# Reading a Binder Interface, One Mutation at a Time

The target is a lipoprotein SmpA/OmlA domain-containing protein from Bdellovibrionota; the sequence shown may be one domain of it. The binder is a minibinder of 82 residues.

Target sequence: MRLLHICFFLFVACAQIQSESDQLDDIDKVLLVMKTKTTAELVKFFGEPDEISLSDDNKKMKIYRYKKSRVDAYVYGKNRNKISHLTIFFFKDFDNYTYLKKRFEKFKWLEKKLPDNKSGDVASDKYLVEIPERGMQFEYDNHTPKRKVMWIYFE

Starting binder sequence: MEVTQEVIDEVTKQYKEIIKIYQSLSASKQREFRKLYQRVKMRYRQLVRAFESGDEDYDPEDLLGTILNVFSIFVEEVKASQ

In silico complex, binder last:
Amino acid sequence: MRLLHICFFLFVACAQIQSESDQLDDIDKVLLVMKTKTTAELVKFFGEPDEISLSDDNKKMKIYRYKKSRVDAYVYGKNRNKISHLTIFFFKDFDNYTYLKKRFEKFKWLEKKLPDNKSGDVASDKYLVEIPERGMQFEYDNHTPKRKVMWIYFE
Amino acid sequence: MEVTQEVIDEVTKQYKEIIKIYQSLSASKQREFRKLYQRVKMRYRQLVRAFESGDEDYDPEDLLGTILNVFSIFVEEVKASQ
């Protein structure tokens, strides 16, 4: 039996735990940023953006992109100190719905089943959730065994 | 379906048509469809990010299916509202 195989498994498990903790910390940072909706607070918590680009549908709005935290912040072009809205993208096979449910369960959840599109022929059991008291909106798939939250929108 | 640059270009073309449709709506209809339009934008950004970065956490083929579905939903709901 090789000890290197065991050490490699522990290293992979440790890296996975760190990544999930970083994503959870990013939700807290976003909530703080969205209290003031300023680029100063955005930069304080996330640093300088990796990229600044123009919004696809509004040339007066810029996107501050954070690759590691998977954050897109939409900033009014002429008033660069004001954030319109922000999105975090979740991509790991992590049960983030259970986390969000526990974290935000004391707030009112407005939940709506999204219509199915027949082109894929797979039952699409998707839901849109709004938590107005936190300015939050997200979508999840209700497929077993996990509910995946693919993005969280903040306004 | 394999996600190639040609596929991305076609999705981008469809996305730009959806932008035109949304921008042509009355202010009242834009409020009605704002959240659905936001879903369209989020899914487009996800697909493009996955394709450009080669990030192993993303599967562009899964994202492609999802984006085509939300595009279709947007078009059908706007059409039904007219």

Every structure here is a computer model and every effect on binding is an estimate made from such models; none of it has been tested in the laboratory.

The site is mostly a face of β-strands, edged by loops. Its middle offers aromatic surface from the target's Phe89, Trp151 and Tyr153. Around this lie charged residues of both signs: acidic Asp72, Glu130 and Glu139, and basic Arg65, Lys67 and Arg70. Loops add Asp56 and Asp57 on one side, and Leu114, Pro115 and Asn117 on another.

The binder's helix 2 lies across this face and makes most of the contacts. Helix 1 reaches the target's Asp56 and Asp57, helix 3 touches the loop at Pro115 and Asn117, and the binder's loop residues Asp55 and Asp57 pair with the target's Arg70. Each design below changes the working design, meaning the best one so far.

## 1. Methionine in place of Gln38

This variant, scored against the target, shows essentially no change in predicted affinity, so the working design stays as it is. In helix 2, the binder's Gln38 hydrogen-bonds to the target's Tyr153 and packs against it. Met38 gives up the hydrogen bond but still packs on Tyr153 and adds His85. A polar contact is traded for a greasy one, and the two may roughly balance.

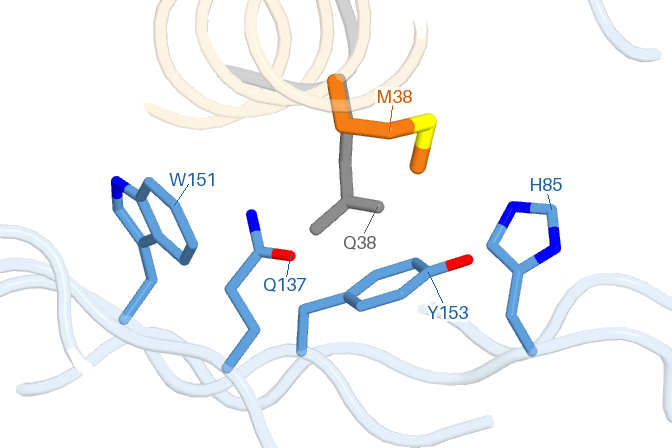
Methionine in place of the binder's Gln38, near the target's His85, Gln137, Trp151 and Tyr153; the old side chain is gray, the new one orange and the target's residues blue. Only one of the repeated predictions is pictured each time, with dashes for its possible hydrogen bonds; a bond that most other predictions lack is treated as absent in the text.

## 2. Lysine in place of Gln38

If this mutation is applied to the working design, binding is predicted to stay about level, and the mutation is not carried forward. Lys38 keeps the packing on the target's Tyr153 but moves the hydrogen bond from Tyr153 to Gln137. One polar partner replaces another, which probably explains why so little changes.

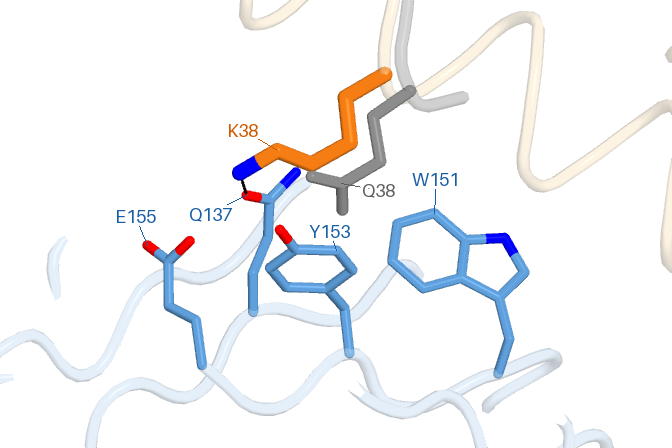
Lysine in place of the binder's Gln38, with the target's Gln137, Trp151, Tyr153 and Glu155.

## 3. Tryptophan in place of Arg49

Carrying this mutation, the binder is predicted to attach much more firmly than the working design, and tryptophan is carried forward. Arg49, on helix 2, forms a salt bridge with the target's Asp72 and packs on Phe89, but it also sits close to Arg65, another positive charge. Trp49 hydrogen-bonds to Asp72 and spreads over Arg65, Lys67, Arg70, Phe89 and Phe91. The likely reason is that a broad, uncharged aromatic ring suits a patch of aromatic and basic residues, where an arginine meets like charge.

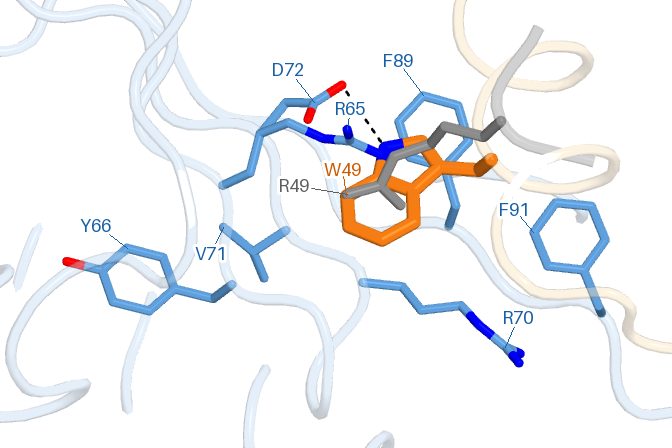
Tryptophan in place of the binder's Arg49, with the target's Arg65, Tyr66, Arg70, Val71, Asp72, Phe89 and Phe91.

## 4. Lysine in place of Arg39

This variant, scored against the target, shows a loss in predicted affinity, so the working design keeps Arg39. That helix 2 arginine packs on the target's Leu114 and forms a salt bridge with Glu139. Lys39 is only marginally in touch with either. Lysine has the same charge but lacks arginine's broad, flat end group, which may be what this spot uses.

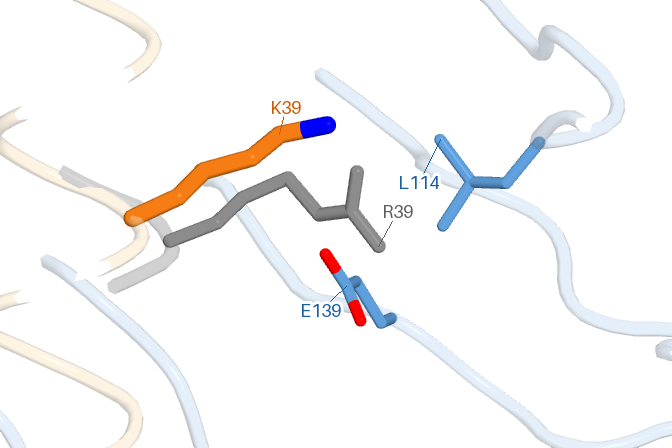
Lysine in place of the binder's Arg39, with the target's Leu114 and Glu139.

## 5. Tyrosine in place of Arg45

If this mutation is applied, binding is predicted to go down sharply, and it is dropped. Arg45, on helix 2, sits near the target's like-charged Arg65 but forms a salt bridge with Asp72 and packs on Phe89. Tyr45 turns to other partners, hydrogen-bonding to Asp56 and packing on Asp56 and Ile63. Meanwhile the binder's Trp49 loses its hydrogen bond to Asp72 and its packing on Phe91. An uncharged ring cannot replace the salt bridge, and the disturbance at Trp49 may add to the cost.

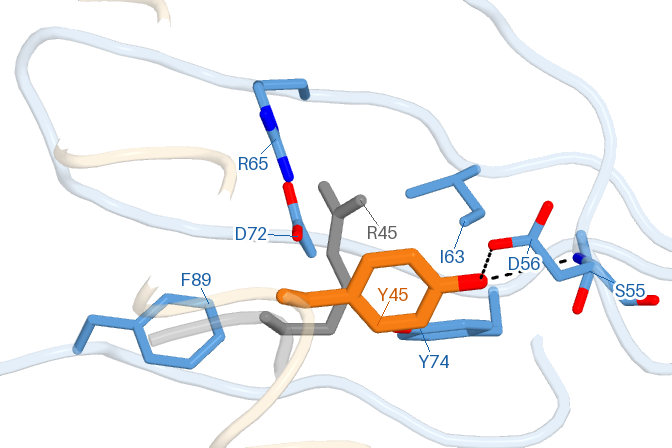
Tyrosine in place of the binder's Arg45, with the target's Ser55, Asp56, Ile63, Arg65, Asp72, Tyr74 and Phe89.

## 6. Tryptophan in place of Arg43

Carrying this mutation, the binder is predicted to attach more firmly than the working design, and tryptophan is carried forward. Arg43, on helix 2, has a single contact in the working design, a salt bridge with the target's Glu139. Trp43 keeps hold of Glu139 through a hydrogen bond and also packs on Met150 and Trp151. The added hydrophobic and aromatic contact probably outweighs the lost charge pairing.

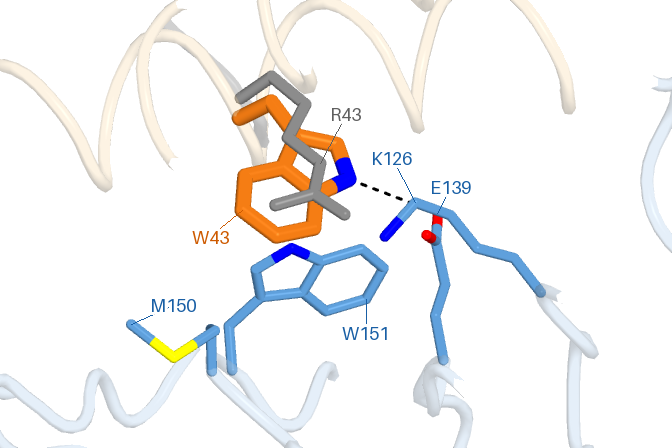
Tryptophan in place of the binder's Arg43, with the target's Lys126, Glu139, Met150 and Trp151.

## 7. Histidine in place of Tyr37 and tyrosine in place of Lys41

This double variant, scored against the target, shows a loss in predicted affinity, and neither mutation is kept. In the working design, both helix 2 residues serve the target's Asp57: Tyr37 by a hydrogen bond and packing, Lys41 by a salt bridge. His37 makes no steady contact, and Tyr41 turns to Tyr74. The binder's Tyr15 does pick up a hydrogen bond to Asp57, but that may not make up for two lost partners. The design cannot say which mutation costs more.

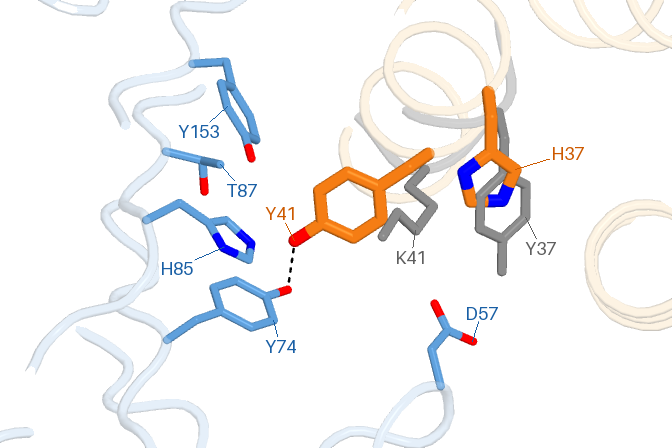
Histidine in place of the binder's Tyr37 and tyrosine in place of its Lys41, with the target's Asp57, Tyr74, His85, Thr87 and Tyr153.

## 8. Lysine in place of Arg39 and glycine in place of Asn69

If these two mutations are applied together, binding is predicted to go down sharply, and the working design is unchanged. Lys39 holds its salt bridge with the target's Glu139 this time but loses the packing on Leu114. On helix 3, Asn69 packs on the target's Asn117 and hydrogen-bonds to the backbone of Lys118; Gly69, with no side chain, does neither. The binder also shifts on the target, and Trp43 loses some of its contacts. Lysine at 39 also does poorly alone, so glycine may add to the damage, but its share is not isolated.

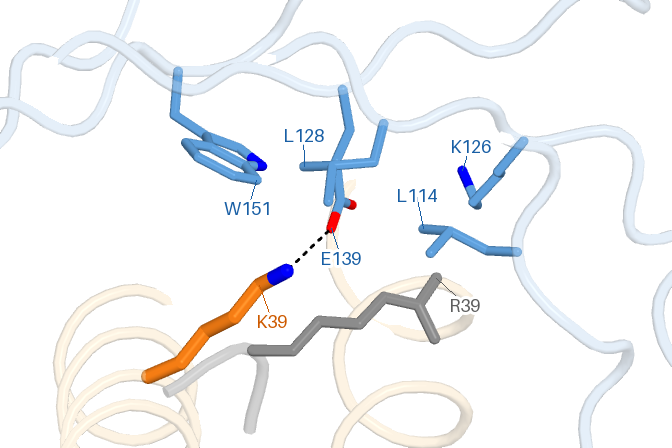
Lysine in place of the binder's Arg39, with the target's Leu114, Lys126, Leu128, Glu139 and Trp151.

## 9. Serine in place of Asp62

Carrying this mutation, the binder is predicted to attach about as firmly as the working design, which stays as it is. Asp62 is on helix 3 and has no steady contact with the target; nor does Ser62. With no direct role to lose, a flat result is unsurprising.

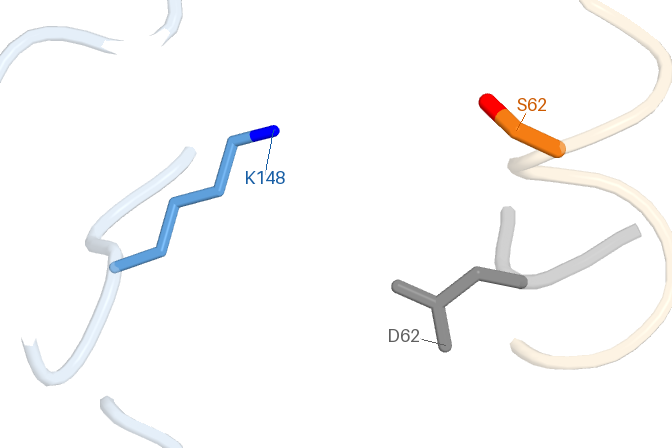
Serine in place of the binder's Asp62, with the target's Lys148.

## 10. Isoleucine in place of Gln38 and alanine in place of Gln46

This double variant, scored against the target, shows a gain in predicted affinity, and both mutations are carried forward. Gln38 hydrogen-bonds to the target's Gln137 and Tyr153; Ile38 simply packs on both. Gln46, also on helix 2, packs on Phe89 and Met150 and hydrogen-bonds to the backbone of Phe90; Ala46 keeps only the packing on Phe89. Less polar side chains may suit this largely aromatic surface, but the pair was tried together, so neither can take the credit.

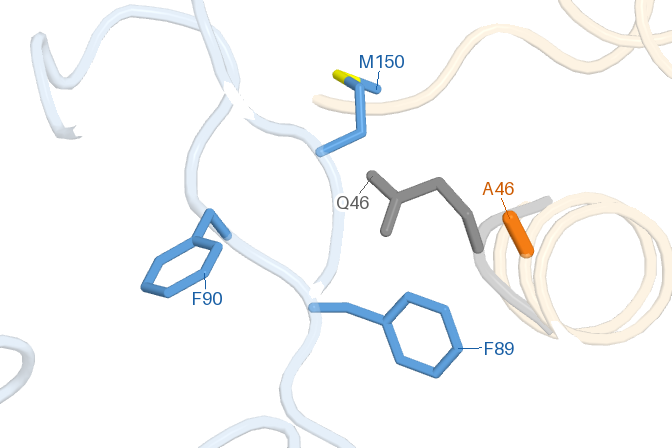
Alanine in place of the binder's Gln46, with the target's Phe89, Phe90 and Met150.

## 11. Lysine in place of Trp43 and tyrosine in place of Trp49

If these two mutations are applied, binding is predicted to go down sharply, and both tryptophans stay. Lys43 forms a salt bridge with the target's Glu139 but sits near the like-charged Lys126 and loses the packing on Met150 and Trp151. Tyr49 only grazes Arg70, where Trp49 covers Arg65, Lys67, Arg70 and Phe89. The loss of broad aromatic surface is the likely cause, though the two shares cannot be separated.

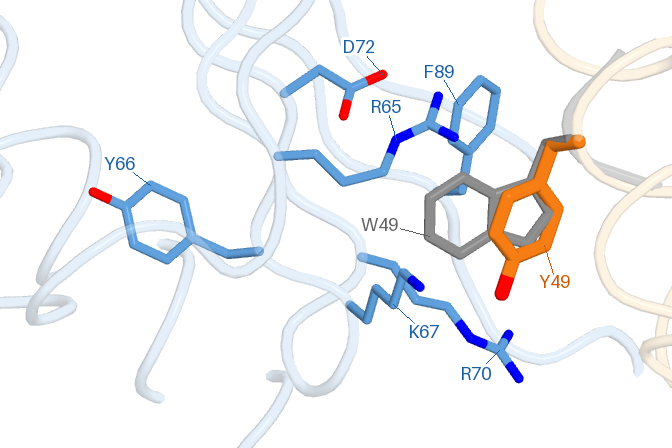
Tyrosine in place of the binder's Trp49, with the target's Arg65, Tyr66, Lys67, Arg70, Asp72 and Phe89.

## 12. Asparagine in place of Asp55

Carrying this mutation, the binder is predicted to attach with about equal firmness, and the working design is unchanged. Asp55, in the loop after helix 2, forms a salt bridge with the target's Arg70. Asn55 has no negative charge and no steady contact. This salt bridge seems to contribute little, perhaps because small gains elsewhere, such as Asn69 bonding to the backbone of Lys118, offset its loss.

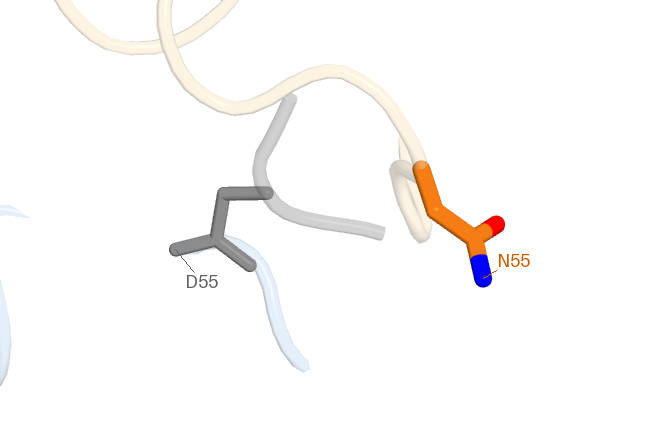
Asparagine in place of the binder's Asp55, with the old binder laid onto the new pose; no target residue is close enough to be drawn.

## 13. Valine in place of Ile19

This variant, scored against the target, shows essentially no change in predicted affinity, so Ile19 remains. On helix 1, Ile19 packs on the target's Asp56 and Asp57. The slightly smaller Val19 keeps Asp57 only. Both are hydrophobic side chains against acidic residues, so the lost contact is probably worth little.

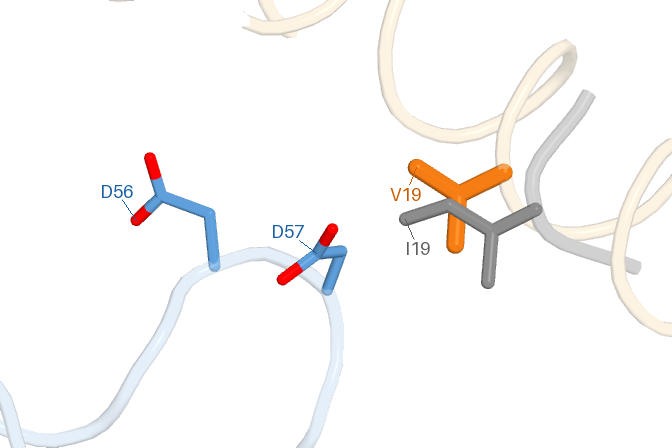
Valine in place of the binder's Ile19, with the target's Asp56 and Asp57.

## 14. Isoleucine in place of Ala46

If this mutation is applied, binding is predicted to stay about flat, and Ala46 remains. Ala46 packs on the target's Phe89 alone, while the larger Ile46 adds Met150 and Trp151. The contacts alone would suggest a gain, and they do not explain why none appears.

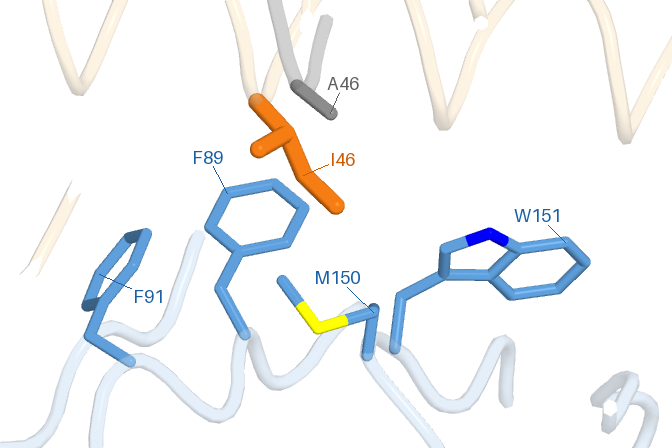
Isoleucine in place of the binder's Ala46, with the target's Phe89, Phe91, Met150 and Trp151.

## 15. Phenylalanine in place of Tyr37 and glutamate in place of Ser53

Carrying both mutations, the binder is predicted to attach about as firmly as before, and neither is adopted. Phe37 lacks tyrosine's hydroxyl, loses the hydrogen bond to the target's Asp57 and stays only loosely near it. At the end of helix 2, Ser53 has no steady contact, while Glu53 forms salt bridges with Arg65 and Lys67 but sits near the like-charged Glu51. A loss and a gain may cancel, or both may be small; the pair cannot tell us which.

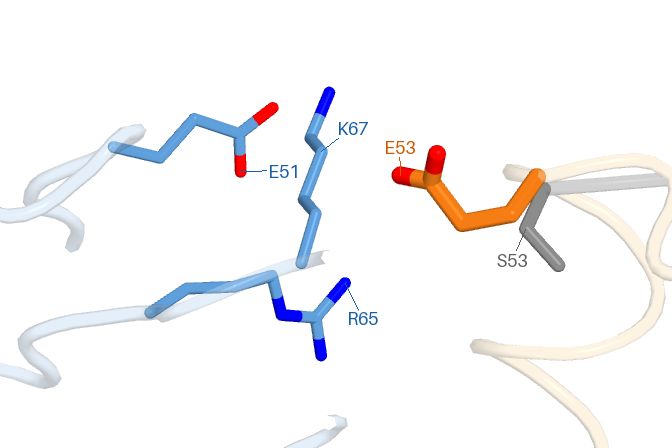
Glutamate in place of the binder's Ser53, with the target's Glu51, Arg65 and Lys67.

## 16. Aspartate in place of Thr66

This variant, scored against the target, shows essentially no change in predicted affinity, and Thr66 stays. On helix 3, Thr66 is only marginally in touch with the target's Lys126, whereas Asp66 forms a salt bridge with it. The new charge pair apparently adds little, perhaps because both charges must give up water to meet.

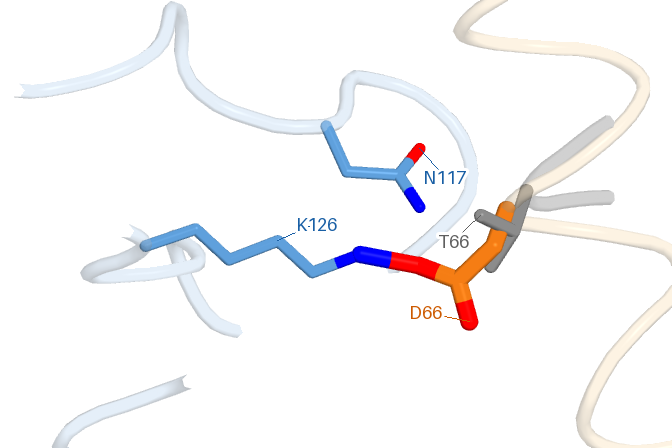
Aspartate in place of the binder's Thr66, with the target's Asn117 and Lys126.

## 17. Serine in place of Thr66

If this mutation is applied, binding is predicted to stay about flat, and the working design is unchanged. Ser66 is as loosely placed near the target's Lys126 as Thr66 is. The two side chains are small and polar, so a similar result makes sense.

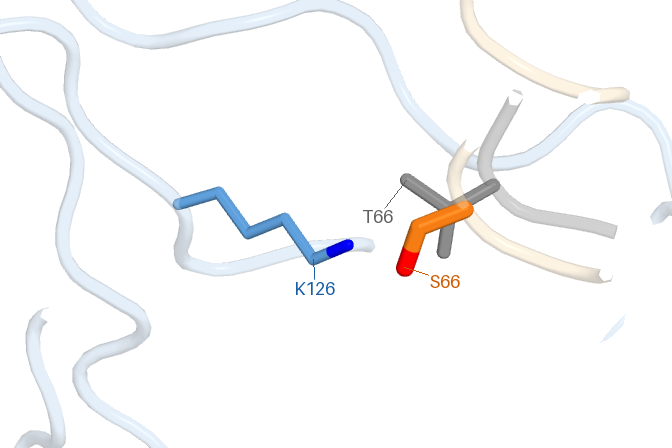
Serine in place of the binder's Thr66, with the target's Lys126.

## The final design

The best design overall carries Ile38, Trp43, Ala46 and Trp49, and is predicted to bind far better than the starting one.

Final binder sequence: MEVTQEVIDEVTKQYKEIIKIYQSLSASKQREFRKLYIRVKMWYRALVWAFESGDEDYDPEDLLGTILNVFSIFVEEVKASQ

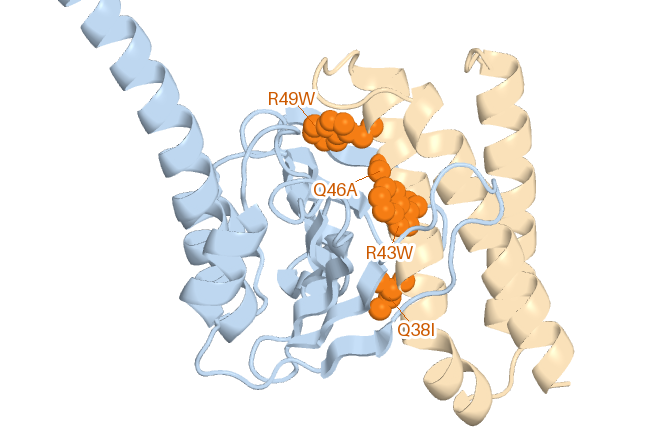
The whole final complex, with the target in pale blue, the binder in pale orange and the side chains that differ from the start as orange spheres.

## What this target wants from a binder

The predictions favor a binder whose helix 2 combines broad aromatic side chains with well-placed positive charges. Position 49 gives the clearest lesson: tryptophan, lying over the target's Arg65, Arg70 and Phe89, far outdoes arginine. Position 43 also favors tryptophan over arginine, against Glu139, Met150 and Trp151. Replacing both tryptophans at once, with lysine at 43 and tyrosine at 49, is predicted to be very costly.

Positive charge still matters beside the target's acidic residues. Position 45 favors arginine, near Asp72, over tyrosine. Position 39 favors arginine, near Leu114 and Glu139, and lysine is a poor stand-in even when it keeps the salt bridge. Tyr37 and Lys41 are best not replaced together by histidine and tyrosine, since both serve the target's Asp57.

Isoleucine at 38 with alanine at 46 is favored as a pair. Methionine or lysine at 38 changes little in the starting design, and isoleucine at 46 does no better than alanine in the later one.

Positions 19, 55, 62 and 66 tolerate the changes tried, so they are poor places to look for large gains. The predictions also warn against judging a mutation by its contacts alone: a new salt bridge at 66 and wider packing at 46 both leave predicted binding about where it was.